Engineer: The target is a phloem filament protein from Benincaseae, possibly a single domain of it. Its sequence is: MSSLPSICSKRWIKFPNVLIPCLQAIAEHGIEEFKKKHEVSLIYKNVVEGWYKELDDHGNTIRYRLHIQAYDCIRRLLKFEAVLLQQHAQNNEKSTITLESFEQIISYL

The starting design is an 89-residue minibinder: QETAEEKAKEAKIEKIYQKYMKKFIKHMQKKAKKVKGGKDDPKFEKLKKQEWKDFRAFQKVYQELVEKKESPEKAEKKFKKELKKIMKQ

Where does it sit?

Analyst: On a site formed by the target's loop from F15 to I20, a helix carrying P21, C22, A25 and E28, and strands bearing Y52, E54, I62 and Y64. The binder faces it mainly with its first two helices. All structures and outcomes here are predictions, not measurements.

Engineer: Each step is compared with the working design, the best so far. Does E45S disrupt association with the target?

Analyst: Yes, predicted association is weaker. Binder E45, in helix 2, only grazes target S95, yet the serine variant has no reliable placement. That faint contact doesn't explain the loss.

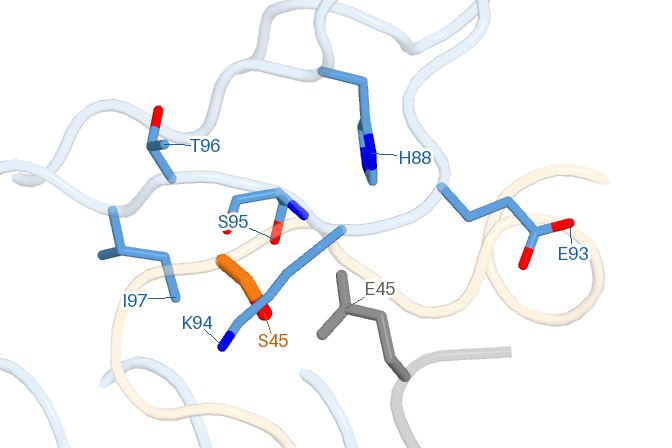
E45S laid onto the earlier pose near target H88, K94 and S95, with the old side chain gray, the new one orange and target residues blue. Each close-up shows one of several predicted models, with close polar atoms joined by dashes; the text goes by what most predictions agree on, which may be fewer bonds.

Engineer: With E51N, would the binder hold on more firmly?

Analyst: No, far less firmly, by prediction. E51, in helix 2, lies against target I20, P21 and C22 and hydrogen-bonds to the C22 backbone. Asparagine yields no dependable pose; shorter and neutral, it may be unable to keep that bond.

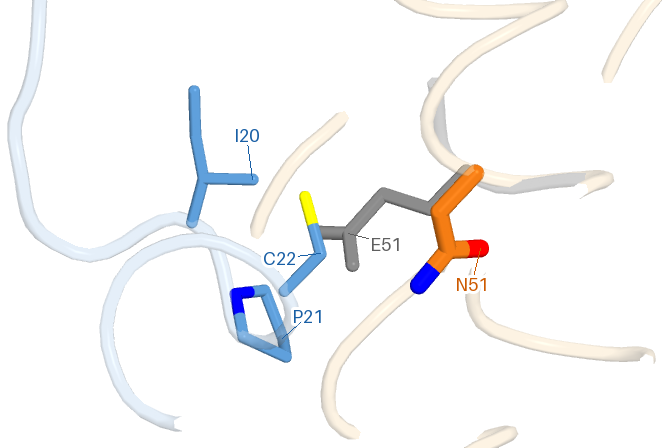
E51N beside target I20, P21 and C22.

Engineer: Is complex formation favoured or disfavoured by R56K?

Analyst: Neither; it is modelled as about the same, so R56 stays. This helix 2 arginine forms a salt bridge with target E54. Lysine preserves the bridge and also meets target Y52, suggesting that either positive side chain can serve.

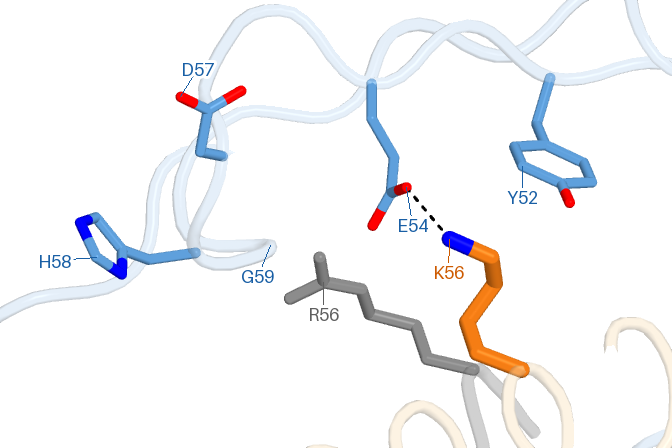
R56K with target Y52, E54 and D57.

Engineer: Should F55R go into affinity maturation?

Analyst: No, it sharply undermines predicted binding. F55, in helix 2, nestles among target F15, P16, I20 and Y52. With arginine no clear pose emerges, probably because a charged group is costly to bury in that hydrophobic patch.

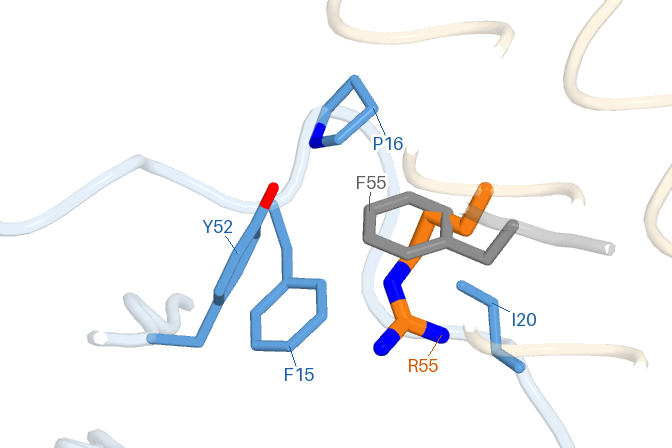
F55R among target F15, P16, I20 and Y52.

Engineer: Does E51F disrupt association?

Analyst: Yes, severely, in the prediction, and the binder's placement becomes uncertain. Phenylalanine offers bulk against target I20 and P21, but its ring cannot replace glutamate's hydrogen bond to the C22 backbone. Together with E51N, this suggests a need for both reach and a hydrogen-bond acceptor.

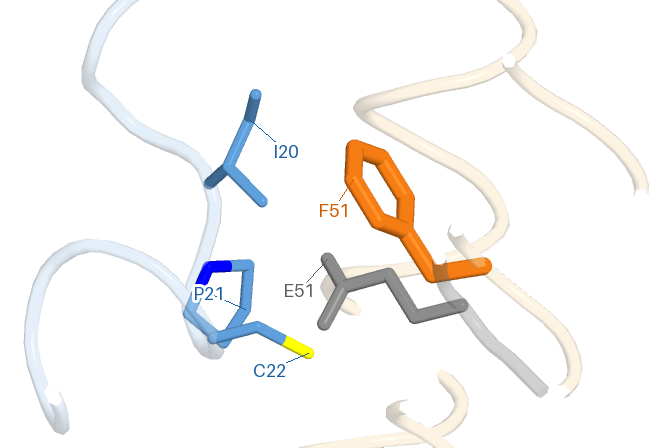
E51F beside target I20, P21 and C22.

Engineer: Would E45D together with E51N give a firmer hold?

Analyst: No, the expected hold is far weaker. Both side chains shorten, one near target S95 and the other at C22, and no trustworthy pose results. E51N does similar damage alone, so the effect of E45D can't be separated.

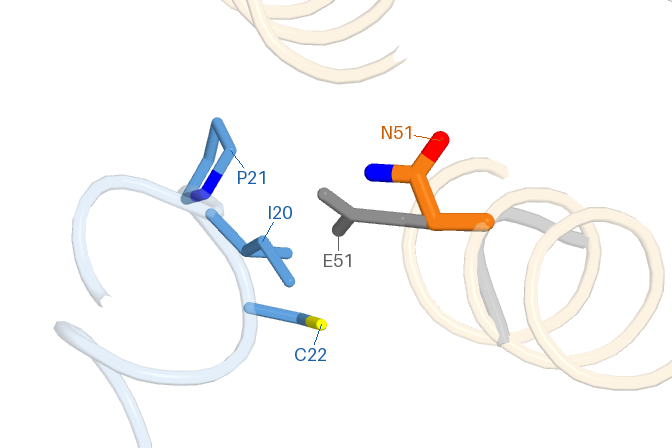
E51N, from the paired mutations, with target I20, P21 and C22.

Engineer: Do E45K and F55M together favour or disfavour the complex?

Analyst: They strongly disfavour it, as modelled, leaving its geometry unresolved. Lysine reverses the charge near target S95, while methionine removes the ring that rests on target F15 and Y52. A flexible chain may fill that patch poorly, but either mutation could be responsible.

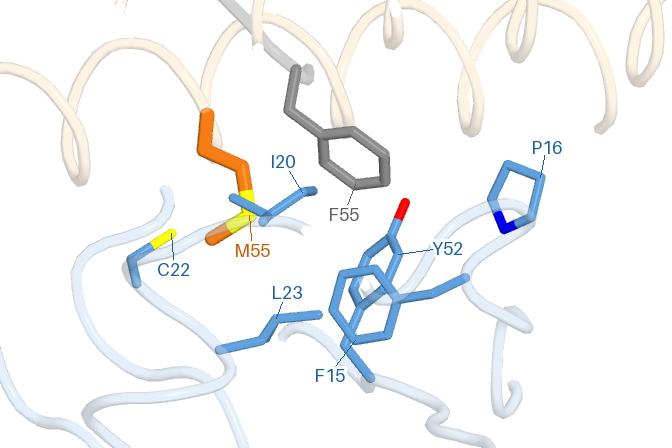
F55M among target F15, P16, I20 and Y52.

Engineer: Is E45L worth carrying forward?

Analyst: No, it lowers predicted binding. The light touch on target S95 gives way to an uncertain pose. Since both small, polar serine and hydrophobic leucine do worse, glutamate's carboxylate may matter more than its contact suggests.

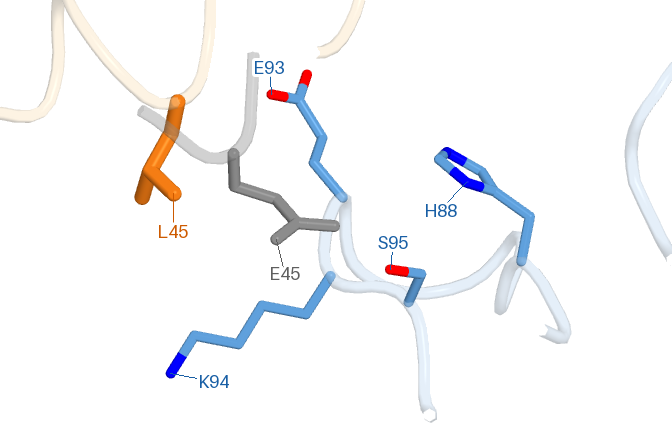
E45L near target H88, E93, K94 and S95.

Engineer: Does combining I25G and M28Y disrupt association?

Analyst: Yes, computed association weakens. In helix 1, I25 covers target N17, L19 and I20, and M28 leans on target P21. The variant can't be placed reliably. Glycine might leave a gap, or tyrosine might crowd the proline; this step doesn't distinguish them.

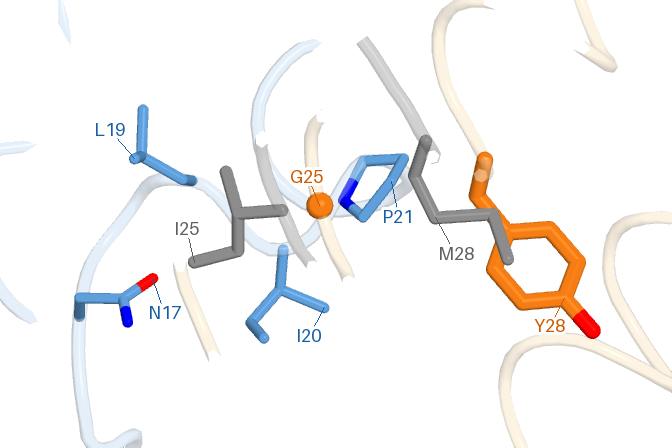
I25G and M28Y with target N17, L19, I20 and P21.

Engineer: Would the binder grip more firmly with R56L?

Analyst: No, less firmly, the prediction says, and without a settled pose. Leucine cannot form the salt bridge to target E54. Given that lysine is tolerated, positive charge looks like the useful feature.

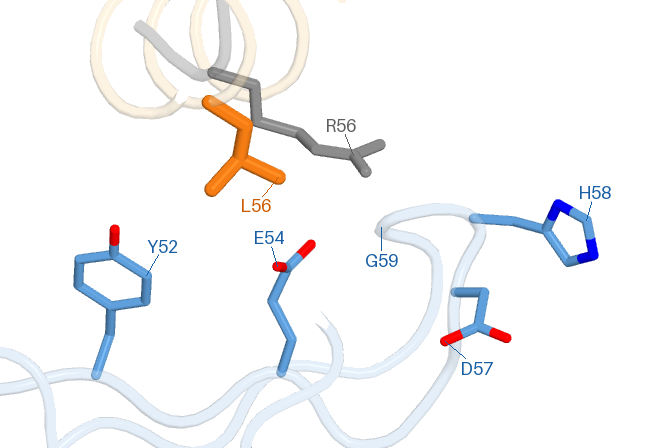
R56L with target Y52, E54 and D57.

Engineer: Is complex formation favoured or disfavoured by I25L?

Analyst: Disfavoured, as computed. Isoleucine fits against target N17, L19 and I20, whereas leucine gives no dependable arrangement. They are equal in size but branch at different carbons, so shape probably matters here.

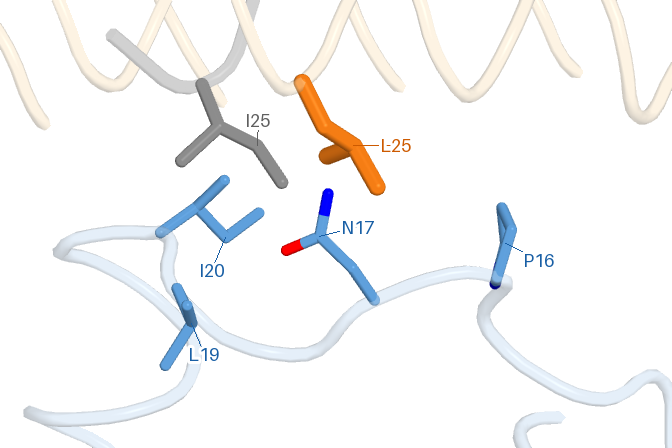
I25L beside target P16, N17, L19 and I20.

Engineer: Should Y17R go into affinity maturation?

Analyst: Yes, it boosts predicted binding and becomes the first mutation in the working design. Arginine, in helix 1, rests on target P16 just as tyrosine does. Elsewhere, binder Q18 gains a hydrogen bond to the P16 backbone, binder Q59 reaches that same proline, and binder M21 meets target N17. The benefit may come from better seating around this loop.

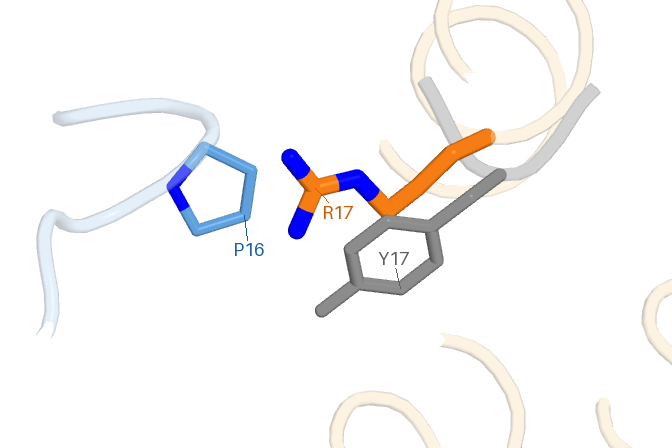
Y17R next to target P16.

Engineer: Does I25V disrupt association?

Analyst: No, association is predicted to improve, and V25 is kept. Valine touches target N17, L19 and I20 as isoleucine does, so the contacts alone don't explain the gain. Unlike leucine, it retains branching next to the backbone, and that shape with less bulk may fit better.

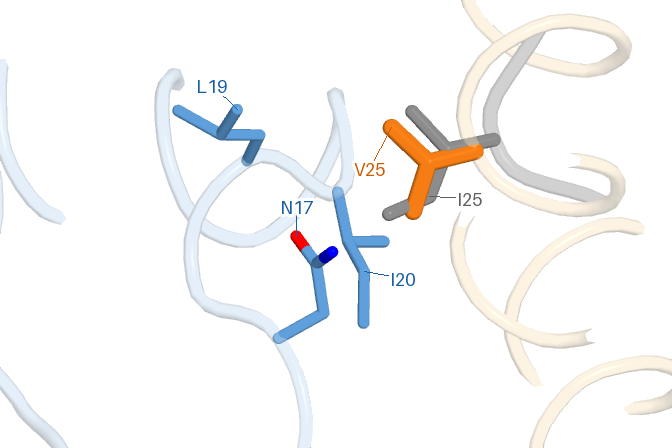
I25V beside target N17, L19 and I20.

Engineer: With V25N and K49L, would the hold be firmer?

Analyst: No, the modelled hold is much weaker, with no convincing pose. Asparagine brings a polar amide to the position facing target L19 and I20. Leucine replaces a helix 2 lysine that, in the working design, lies along target H88 and hydrogen-bonds to the backbone of target A89. Either change could hurt.

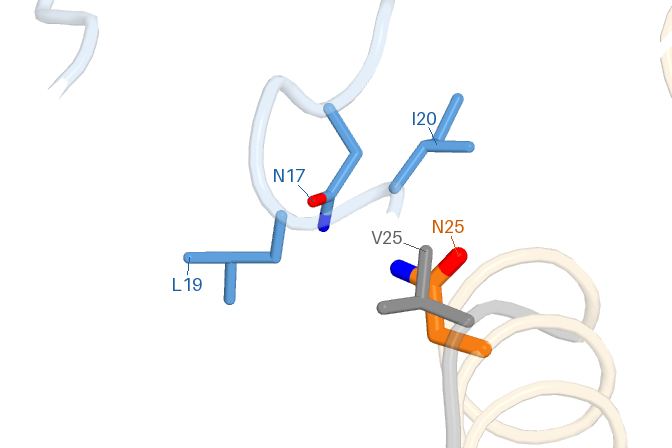
V25N beside target N17, L19 and I20.

Engineer: Does W52L favour or disfavour the complex?

Analyst: It heavily disfavours the predicted complex. Binder W52, in helix 2, spans target F15, Y52, E54, I62 and Y64 and hydrogen-bonds to E54. Leucine retains only I62, and binder R56 loses a hydrogen bond to the target's D57 backbone. This broad surface appears to need the large indole ring.

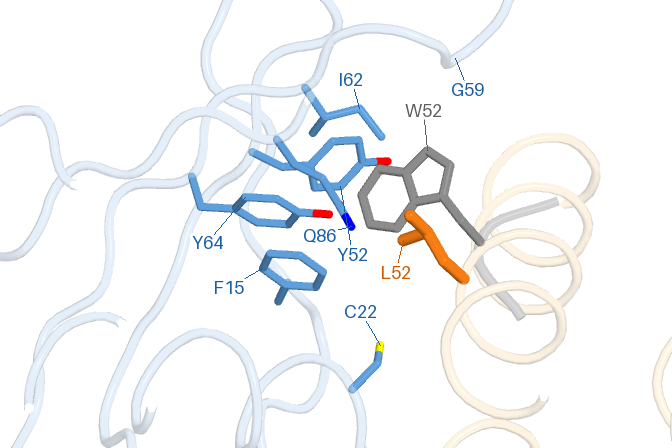
W52L among target F15, Y52, I62 and Y64.

Engineer: Does E70L belong in affinity maturation?

Analyst: It is optional; predicted binding is about unchanged, and the working design keeps E70. Neither side chain makes lasting contact with the target from this binder loop, which plausibly explains the indifference.

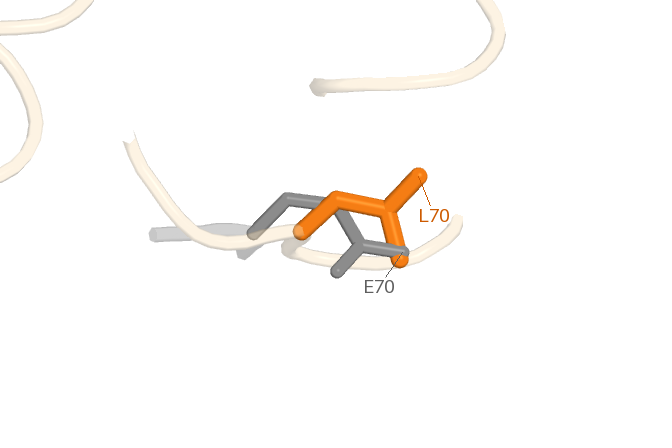
E70L, with no target residue close enough to be drawn.

Engineer: Does K48M disrupt association?

Analyst: No, it promotes computed association and joins the working design. Lysine, in helix 2, contacts target C22; methionine contacts both P21 and C22. An uncharged chain of similar reach likely suits this nonpolar part of the target helix.

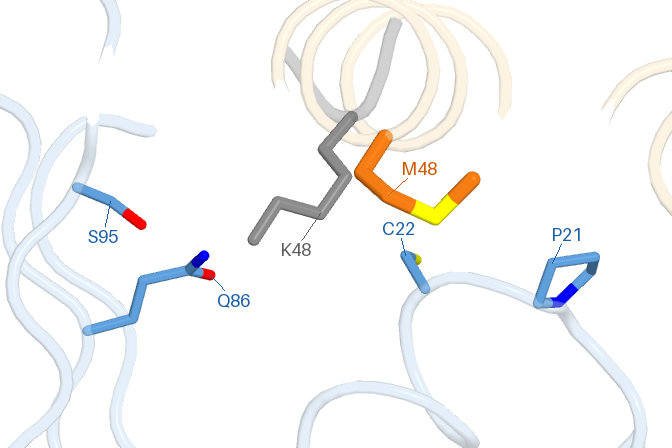
K48M with target P21, C22, Q86 and S95.

Engineer: Would M28G plus E82V make the binder hold more firmly?

Analyst: Yes, more firmly in the prediction, and both are kept. Glycine only skims target P21, where methionine presses against it, but binder M21 gains contact with target I20 and binder M48 with target A25. Position 82, in helix 3, has no persistent target contact before or after. Removing bulk may let the helices settle closer, though neither mutation is tested alone.

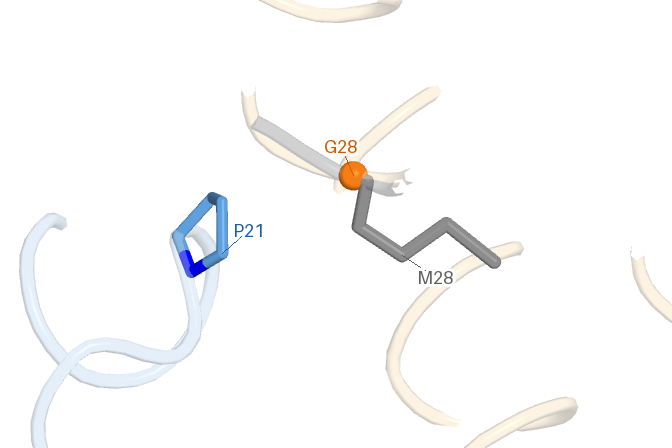
M28G next to target P21.

Engineer: Is complex formation favoured or disfavoured by F24W with E45R?

Analyst: Strongly disfavoured, by prediction. In helix 1, tryptophan turns a glancing contact with target I20 into a fuller one. But E45 by now lies against target K94 and hydrogen-bonds to the backbone and side chain of target S95, while arginine merely brushes S95.

Binder M48 gains target I26, and binder W52 regains a hydrogen bond to target E54. However, binder M21 loses target N17 and I20, and binder V25 also loses N17. The larger ring may displace helix 1, the lost S95 bonds may be costly, or both.

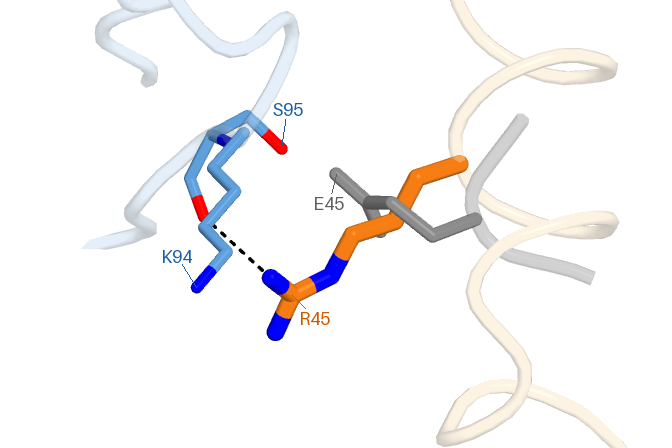
E45R near target K94 and S95.

Engineer: Which design comes out best overall?

Analyst: The one carrying Y17R, I25V, M28G, K48M and E82V. It is predicted to bind far better than the start, with a confidently modelled interface. Its sequence is: QETAEEKAKEAKIEKIRQKYMKKFVKHGQKKAKKVKGGKDDPKFEKLMKQEWKDFRAFQKVYQELVEKKESPEKAEKKFKKVLKKIMKQ

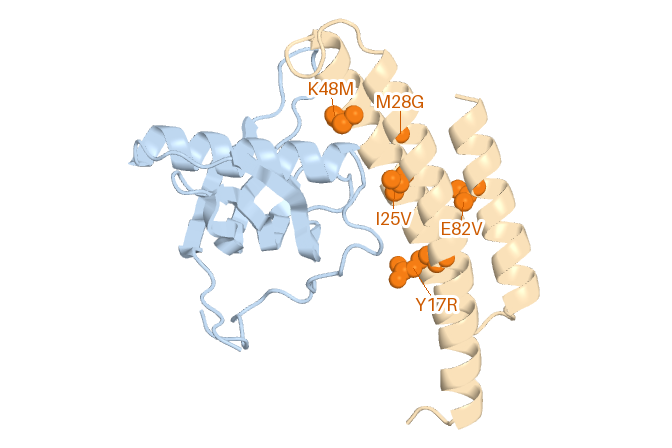
The whole final complex, with the target pale blue, the binder pale orange and the side chains that differ from the start as orange spheres.

Engineer: What does this target want from a binder?

Analyst: The predictions favour an aromatic centre on helix 2, with W52 and F55 covering the patch around target F15 and Y52, and nonpolar M48 against target P21, C22 and A25. Around it they favour specific polar partners: glutamate at binder 51 for the target's C22 backbone, glutamate at 45 for target S95, and arginine or lysine at 56 for target E54.

On helix 1, they favour arginine at 17 beside target P16 and compact valine at 25 against target N17, L19 and I20. Glycine at 28 is supported only in company with V82.

They argue against shrinking W52, putting a charge in place of F55, replacing E45 or E51, using leucine at 25 or 56, and pairing W24 with R45. Added hydrophobicity seems useful where the shape fits and no polar partnership is given up.